# Minibinder variants against a Leptospira copper-binding protein

The target was a copper-binding protein from Leptospira, and the sequence used may represent just one domain of it.

Target sequence: MFEFRVENMTCASCAGVITKAIKTVDPNVHVNVEVASQRVFVRSERSERELADLIEECGYPVLNASSVYESAEKGERS

Starting minibinder, 93 residues: SNPFRLFLKLSRKVRRKHNKRFLKIAKKFSPEDYKKILEGADIKDEDSAREISDAQESTLNVALAAFIDKVMNSGDEEARKAVLKALEDAEND

The two are predicted to dock like this:
Amino acid sequence: MFEFRVENMTCASCAGVITKAIKTVDPNVHVNVEVASQRVFVRSERSERELADLIEECGYPVLNASSVYESAEKGERS
Amino acid sequence: SNPFRLFLKLSRKVRRKHNKRFLKIAKKFSPEDYKKILEGADIKDEDSAREISDAQESTLNVALAAFIDKVMNSGDEEARKAVLKALEDAEND
């Protein structure tokens, strides 16, 4: 699972744009977009670099990216 | 030499010069994909691809990247050769 920190992601529609773009290239993708914190979480067969390029094409510069371990039980704690 | 990334890493100026060529490849080798790409980006034809909004352009470029990736993983040698040549010419521009 990848975490991307991005810029310019300030509106509710931004999440939809990124999600749609990633699903165009990976229909089986799991995407979670946190607009308030400007983070994009992606589980995909695509590489981190391919996904970063795609997010940037949508208009959201990628500040950094990392591979994060995800447990299904721990992903939704608030 | 990842064709998906090569296309997305082209500058927008270079892509604008060459998007018509990629659309013509889609029109020739995959008319169904060609129609979907135009409809998704709200573009009438390949000649209109140079005079579009930023939102239309991003949608077009994502769809073209997906199309390029699909062709490069296909068994259609003629389509692959056409895409590779178009990418080489764009990269050298």
């Amino acid at each position: 699972m990848f975490e991307f920190r991005v810029e310019n992601m300030t509106c509710a529609s931004c999440a939809g744009v990124i999600t749609k773009a990633i699903k165009t290239v990976d229909p089986n993708v799991h995407v979670n977009v946190e607009v308030a914190s400007q983070r994009v979480f992606v589980r995909s067969e695509r590489s981190e670099r391919e996904l970063a390029d795609l997010i940037e094409e949508c208009g959201y510069p990628v500040l950094n990216a990392s591979s994060v371990y995800e447990s299904a039980e721990k992903g939704e704690r608030s | 030499s990842n064709p998906f990334r090569l296309f997305l890493k082209l500058s927008r100026k270079v892509r604008r010069k060459h998007n018509k060529r990629f659309l013509k490849i889609a029109k020739k080798f995959s008319p169904e994909d060609y129609k979907k790409i135009l409809e998704g980006a709200d573009i009438k034809d390949e000649d209109s691809a140079r005079e579009i909004s930023d939102a239309q352009e991003s949608t077009l470029n994502v769809a073209l990247a997906a199309f390029i990736d699909k062709v490069m993983n296909s068994g259609d040698e003629e389509a692959r050769k056409a895409v590779l040549k178009a990418l080489e010419d764009a990269e050298n521009d």

The site lay mainly on two helical stretches of the target. One contributed Val17, Lys20, Ala21, Thr24 and Val25, and the other Arg49, Glu50, Asp53, Leu54, Glu57 and Cys58, with Arg46 in a nearby loop. Together they formed a small hydrophobic patch beside an acidic ridge, which the starting binder met chiefly with helices 1, 2 and 5.

All structures and effects on binding described here were computed, not measured. Each mutant was made from and compared with the parent, the best design up to that point.

## 1. T59I

T59I was predicted to diminish binding and was not kept. Thr59, on binder helix 5, had no stable contact with the target, and the mutant could not be placed reliably, so the contacts did not explain the loss.

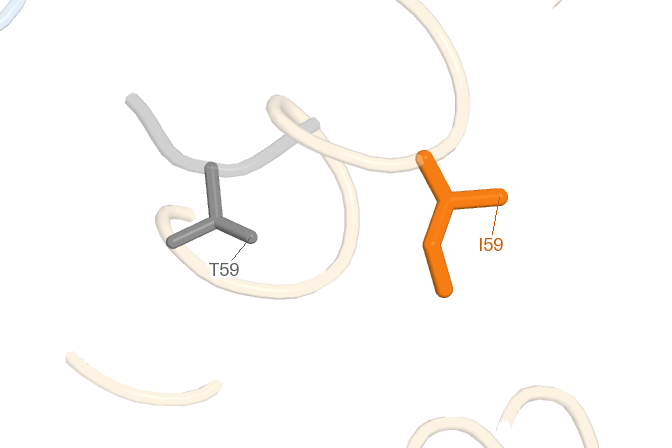
T59I overlaid on the parent's pose, with the old side chain gray and the new one orange; target residues, blue in other close-ups, were too distant to draw. The close-ups each come from a single predicted structure, whose polar contacts are dashed; the text goes by what most predictions agree on, which may be fewer bonds.

## 2. F4P and K9L

Together, F4P and K9L were predicted to diminish binding sharply. On binder helix 1, Phe4 had rested against target Val25, Arg46, Glu50 and Leu54, while Lys9 had formed a salt bridge with target Asp53. The mutant had no well-defined binding mode. Losing either the aromatic ring or the charge could have been responsible, and proline can also distort a helix.

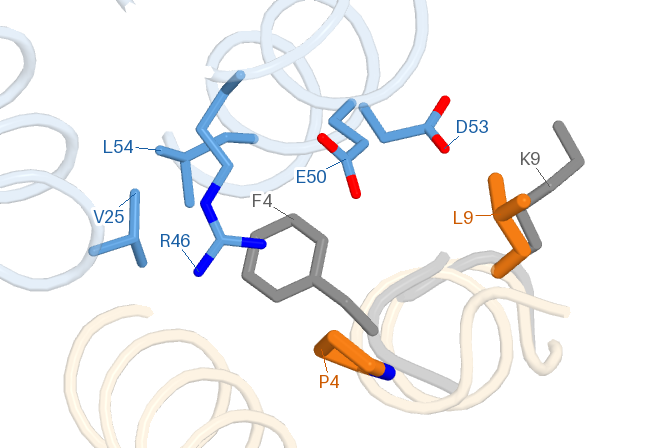
F4P and K9L overlaid on the parent's pose, with target Val25, Arg46, Glu50, Asp53 and Leu54.

## 3. L8Y

L8Y greatly diminished predicted binding. Leu8 of binder helix 1 had nestled against target Asp53, Leu54 and Glu57, and with tyrosine the complex became uncertain. The larger, more polar ring probably did not fit that space.

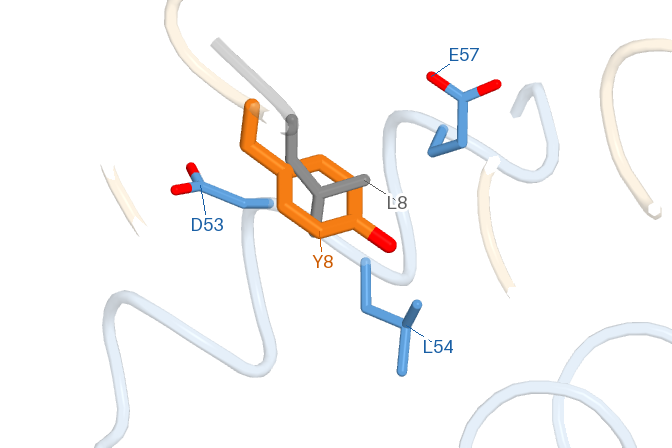
L8Y overlaid on the parent's pose, with target Asp53, Leu54 and Glu57.

## 4. A66L

With A66L, binding was predicted to diminish steeply. The methyl group of Ala66, on binder helix 5, had sat against target Thr24 and Val25. No dependable pose emerged for the mutant, perhaps because leucine held the helices apart.

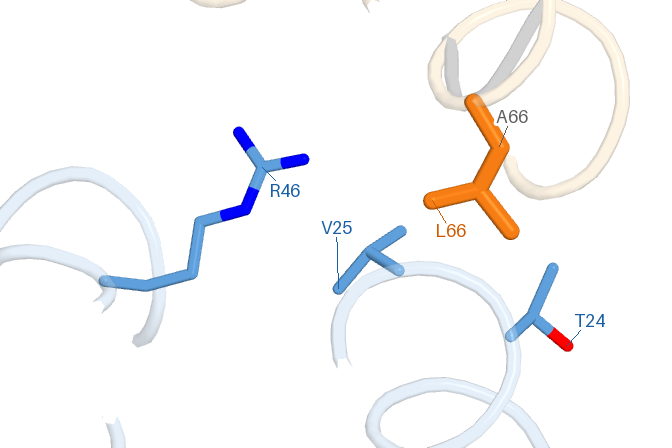
A66L overlaid on the parent's pose, with target Thr24, Val25 and Arg46.

## 5. F4Y

F4Y was predicted to diminish binding severely. It added only a hydroxyl to the binder ring lying against target Val25, Arg46, Glu50 and Leu54, yet the mutant's placement became unreliable. That partly hydrophobic spot may have lacked room for a polar tip.

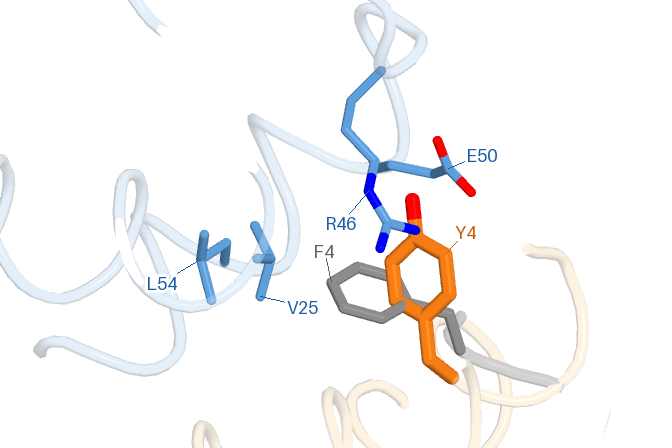
F4Y overlaid on the parent's pose, with target Val25, Arg46, Glu50 and Leu54.

## 6. S58T

S58T was predicted to boost binding, and this mutant became the parent. Ser58 of binder helix 5 had made a hydrogen bond to the backbone of target Glu57, whereas Thr58 lay against target Glu57 and Cys58. The packing offered by the extra methyl group apparently outweighed the lost bond.

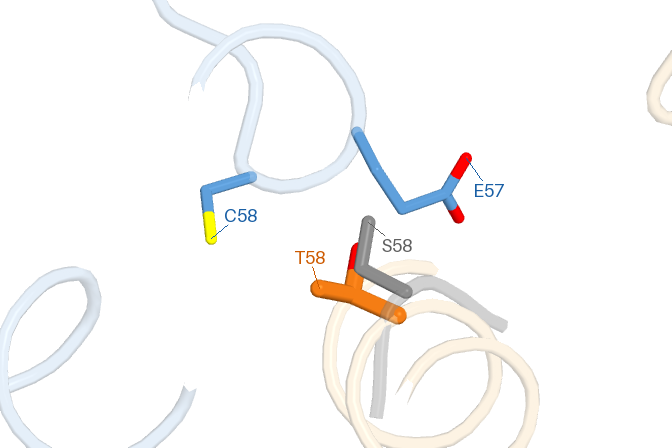
S58T with target Glu57 and Cys58.

## 7. L8V and T58N

Combining L8V with T58N strongly diminished predicted binding. Binder Leu8 had covered target Asp53, Leu54 and Glu57, and binder Thr58 had met target Glu57 and Cys58. The mutant gave no trustworthy complex. Valine is shorter than leucine and less suited to helices, and asparagine lacks threonine's methyl, so either edit could have loosened the packing.

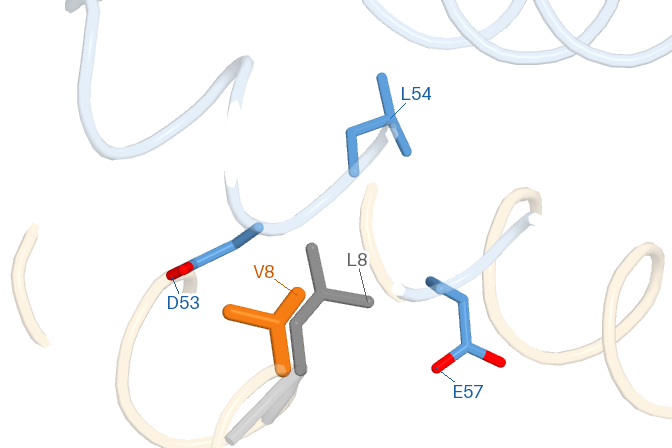
L8V overlaid on the parent's pose, with target Asp53, Leu54 and Glu57.

## 8. K9D and R15N

The pair K9D and R15N was predicted to diminish binding greatly. Binder Lys9 and Arg15 (helix 2) had formed salt bridges with target Asp53 and Glu57, respectively. The mutant, whose pose was unresolved, lost both positive charges and gained a negative one that the acidic ridge would probably repel.

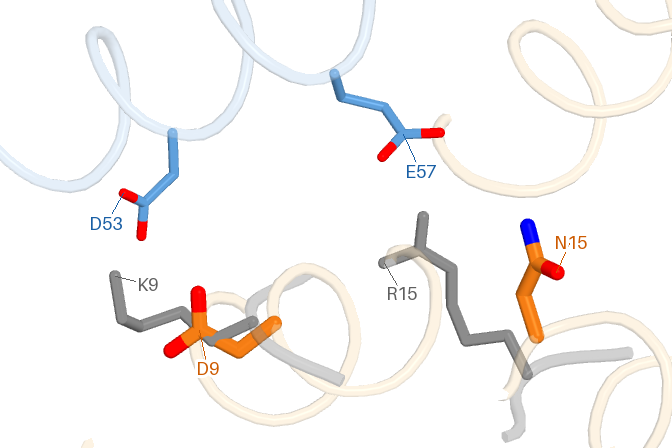
K9D and R15N overlaid on the parent's pose, with target Asp53 and Glu57.

## 9. G40N and L84A

G40N with L84A boosted predicted binding, and both were carried forward. On binder helix 3, Gly40 had only grazed target Lys20, while Asn40 reached target Thr24. Binder position 84, on helix 6, had no lasting target contact before or after. Binder Asp69 also came near the like-charged target Glu50. The new Thr24 contact was a plausible source of the gain, but neither edit was tested alone.

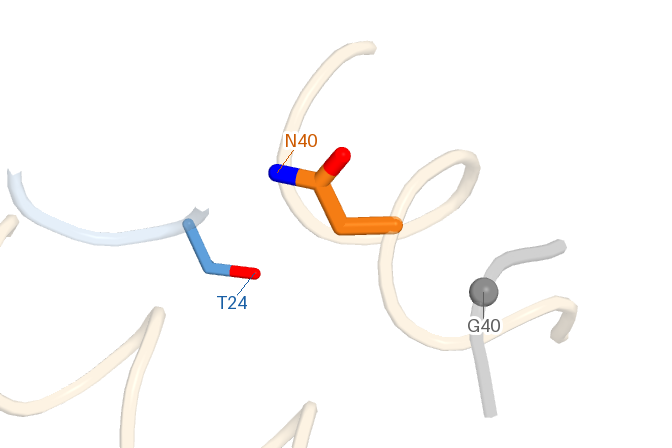
G40N with target Thr24.

## 10. T59I

On the new parent, T59I was predicted to diminish binding sharply. Binder Thr59 had now been brushing target Lys20 and Thr24, but the isoleucine mutant could not be positioned with confidence. Such faint contacts offered no clear reason for so large a loss.

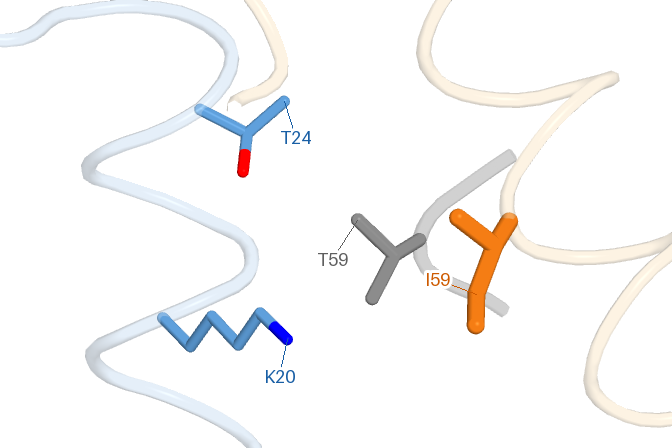
T59I overlaid on the parent's pose, with target Lys20 and Thr24.

## 11. K9N and V62Y

Predicted binding diminished greatly with K9N and V62Y. Binder Lys9 had only skimmed target Asp53 in this parent, whereas Val62 of helix 5 had fitted among target Ala21, Thr24, Val25 and Leu54. The mutant had no settled pose. Tyrosine probably crowded the hydrophobic patch, although the lost lysine charge could also have mattered.

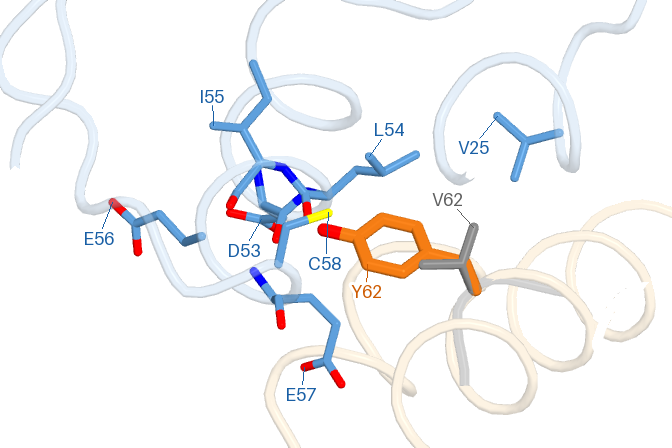
V62Y overlaid on the parent's pose, with target residues including Val25, Leu54, Glu57 and Cys58.

## 12. N40Q

N40Q left predicted binding essentially unchanged, so the parent kept Asn40. Where binder Asn40 had leaned on target Thr24, the longer glutamine made only light contact with target Lys20 and Thr24. The position seemed to tolerate either amide.

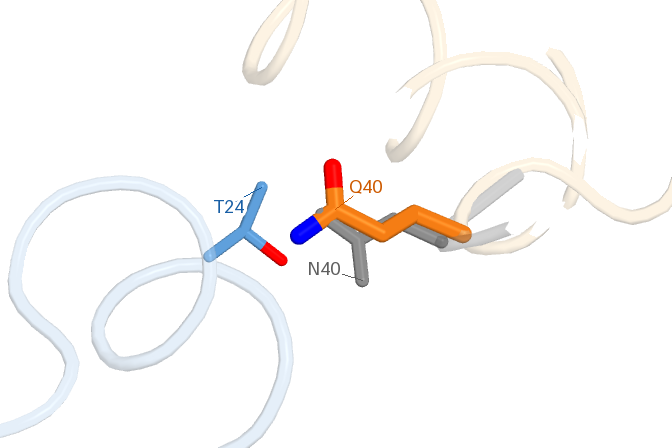
N40Q with target Thr24.

## 13. R5K and D69N

R5K and D69N together were predicted to diminish binding heavily. Arg5 of binder helix 1 had stretched along target Arg49, Glu50 and Asp53, forming a salt bridge with Asp53 despite the like charge of Arg49. Asp69 of binder helix 5 had paired with target Arg46, close to Glu50. The mutant's placement was uncertain, and either lysine's shorter reach or the loss of the Arg46 salt bridge could have been the cause.

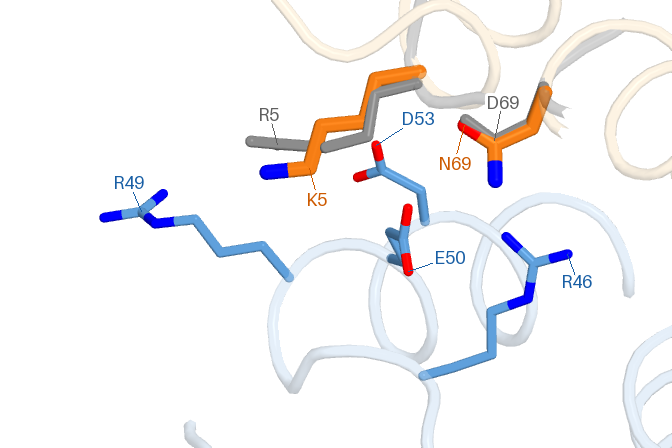
R5K and D69N overlaid on the parent's pose, with target Arg46, Arg49, Glu50 and Asp53.

## 14. R50E and T59I

R50E with T59I was predicted to boost binding, and both edits entered the parent. Binder Ile59 settled against target Lys20 and Ala21, where threonine had only brushed Lys20 and Thr24. Binder position 50, on helix 4, made no stable target contact as arginine or glutamate. Since T59I alone had fared badly on the same parent, its effect evidently depended on R50E, for reasons the contacts did not reveal. R50E was not tested alone.

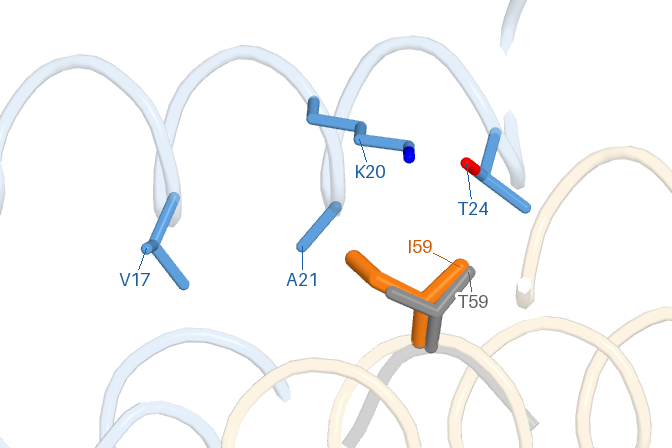
T59I with target Val17, Lys20, Ala21 and Thr24.

## 15. F4Y and R15H

With F4Y and R15H, binding was predicted to diminish severely. Binder Tyr4 stayed against target Glu50 and hydrogen-bonded to its backbone, but lost phenylalanine's contacts with Val25 and Arg46. Binder His15 scarcely reached target Glu57, with which arginine had formed a salt bridge. Binder Asn2 and Arg5 also lost their contacts with target Glu50. The new hydrogen bond apparently could not offset these losses, consistent with the earlier result for F4Y alone.

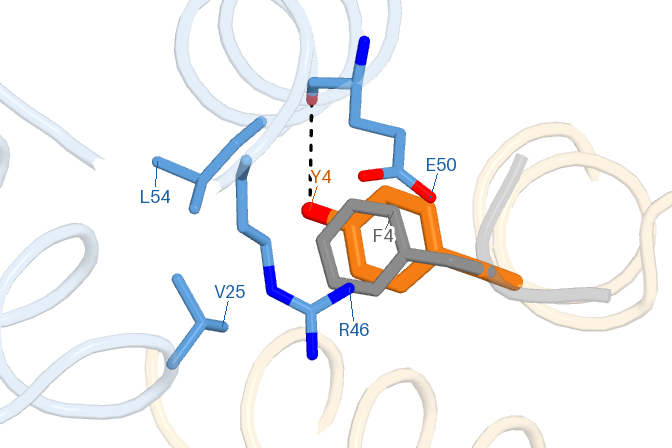
F4Y with target Val25, Arg46, Glu50 and Leu54.

## 16. R12Y

R12Y was predicted to diminish binding and was not kept. Arg12 of binder helix 2 had held target Glu57 through a salt bridge and a hydrogen bond to its backbone. Tyrosine kept the backbone bond and added another hydrogen bond and packing against Glu57, which suggested that the charge was worth more than these neutral contacts.

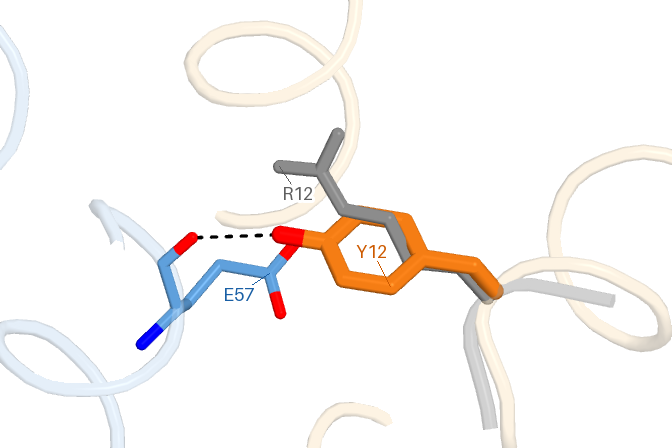
R12Y with target Glu57.

## The best design and what the predictions favor

The best design was mutant 14, carrying G40N, R50E, S58T, T59I and L84A. Its predicted binding was far better than that of the starting design, and its interface was modelled with confidence.

Final sequence: SNPFRLFLKLSRKVRRKHNKRFLKIAKKFSPEDYKKILENADIKDEDSAEEISDAQETILNVALAAFIDKVMNSGDEEARKAVAKALEDAEND

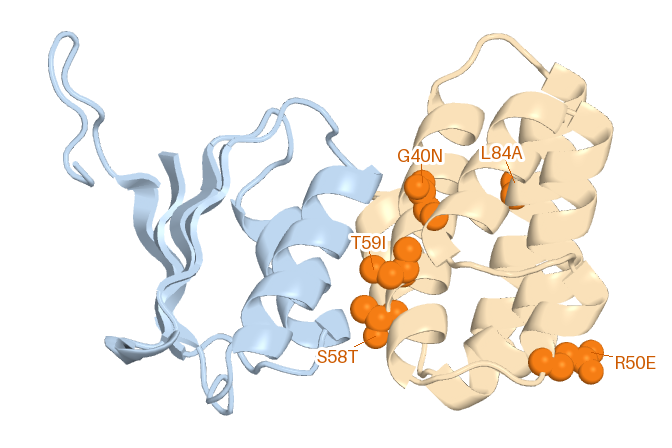
The final complex, with the target pale blue, the binder pale orange and side chains that differ from the start as orange spheres.

Over the target's hydrophobic patch, the predictions favored closely fitted nonpolar side chains: binder Phe4, Leu8, Val62 and Ala66. Along the acidic ridge they favored positive charge, with binder Arg5 and Lys9 facing target Asp53, and binder Arg12 and Arg15 facing target Glu57. Binder Asp69 paired with target Arg46, while binder Asn2 and Asn61, neither of them varied, hydrogen-bonded to target Glu50 and Glu57. Among these binder positions, only 4, 8, 12 and 66 were tested by single edits.

Around that core, the predictions favored threonine over serine at binder position 58 and accepted either amide at 40. They favored isoleucine at 59 only alongside R50E. They argued against added bulk at 8 and 66, and probably 62, against a hydroxyl on the ring at 4, and against giving up the positive charges facing the target's acidic ridge.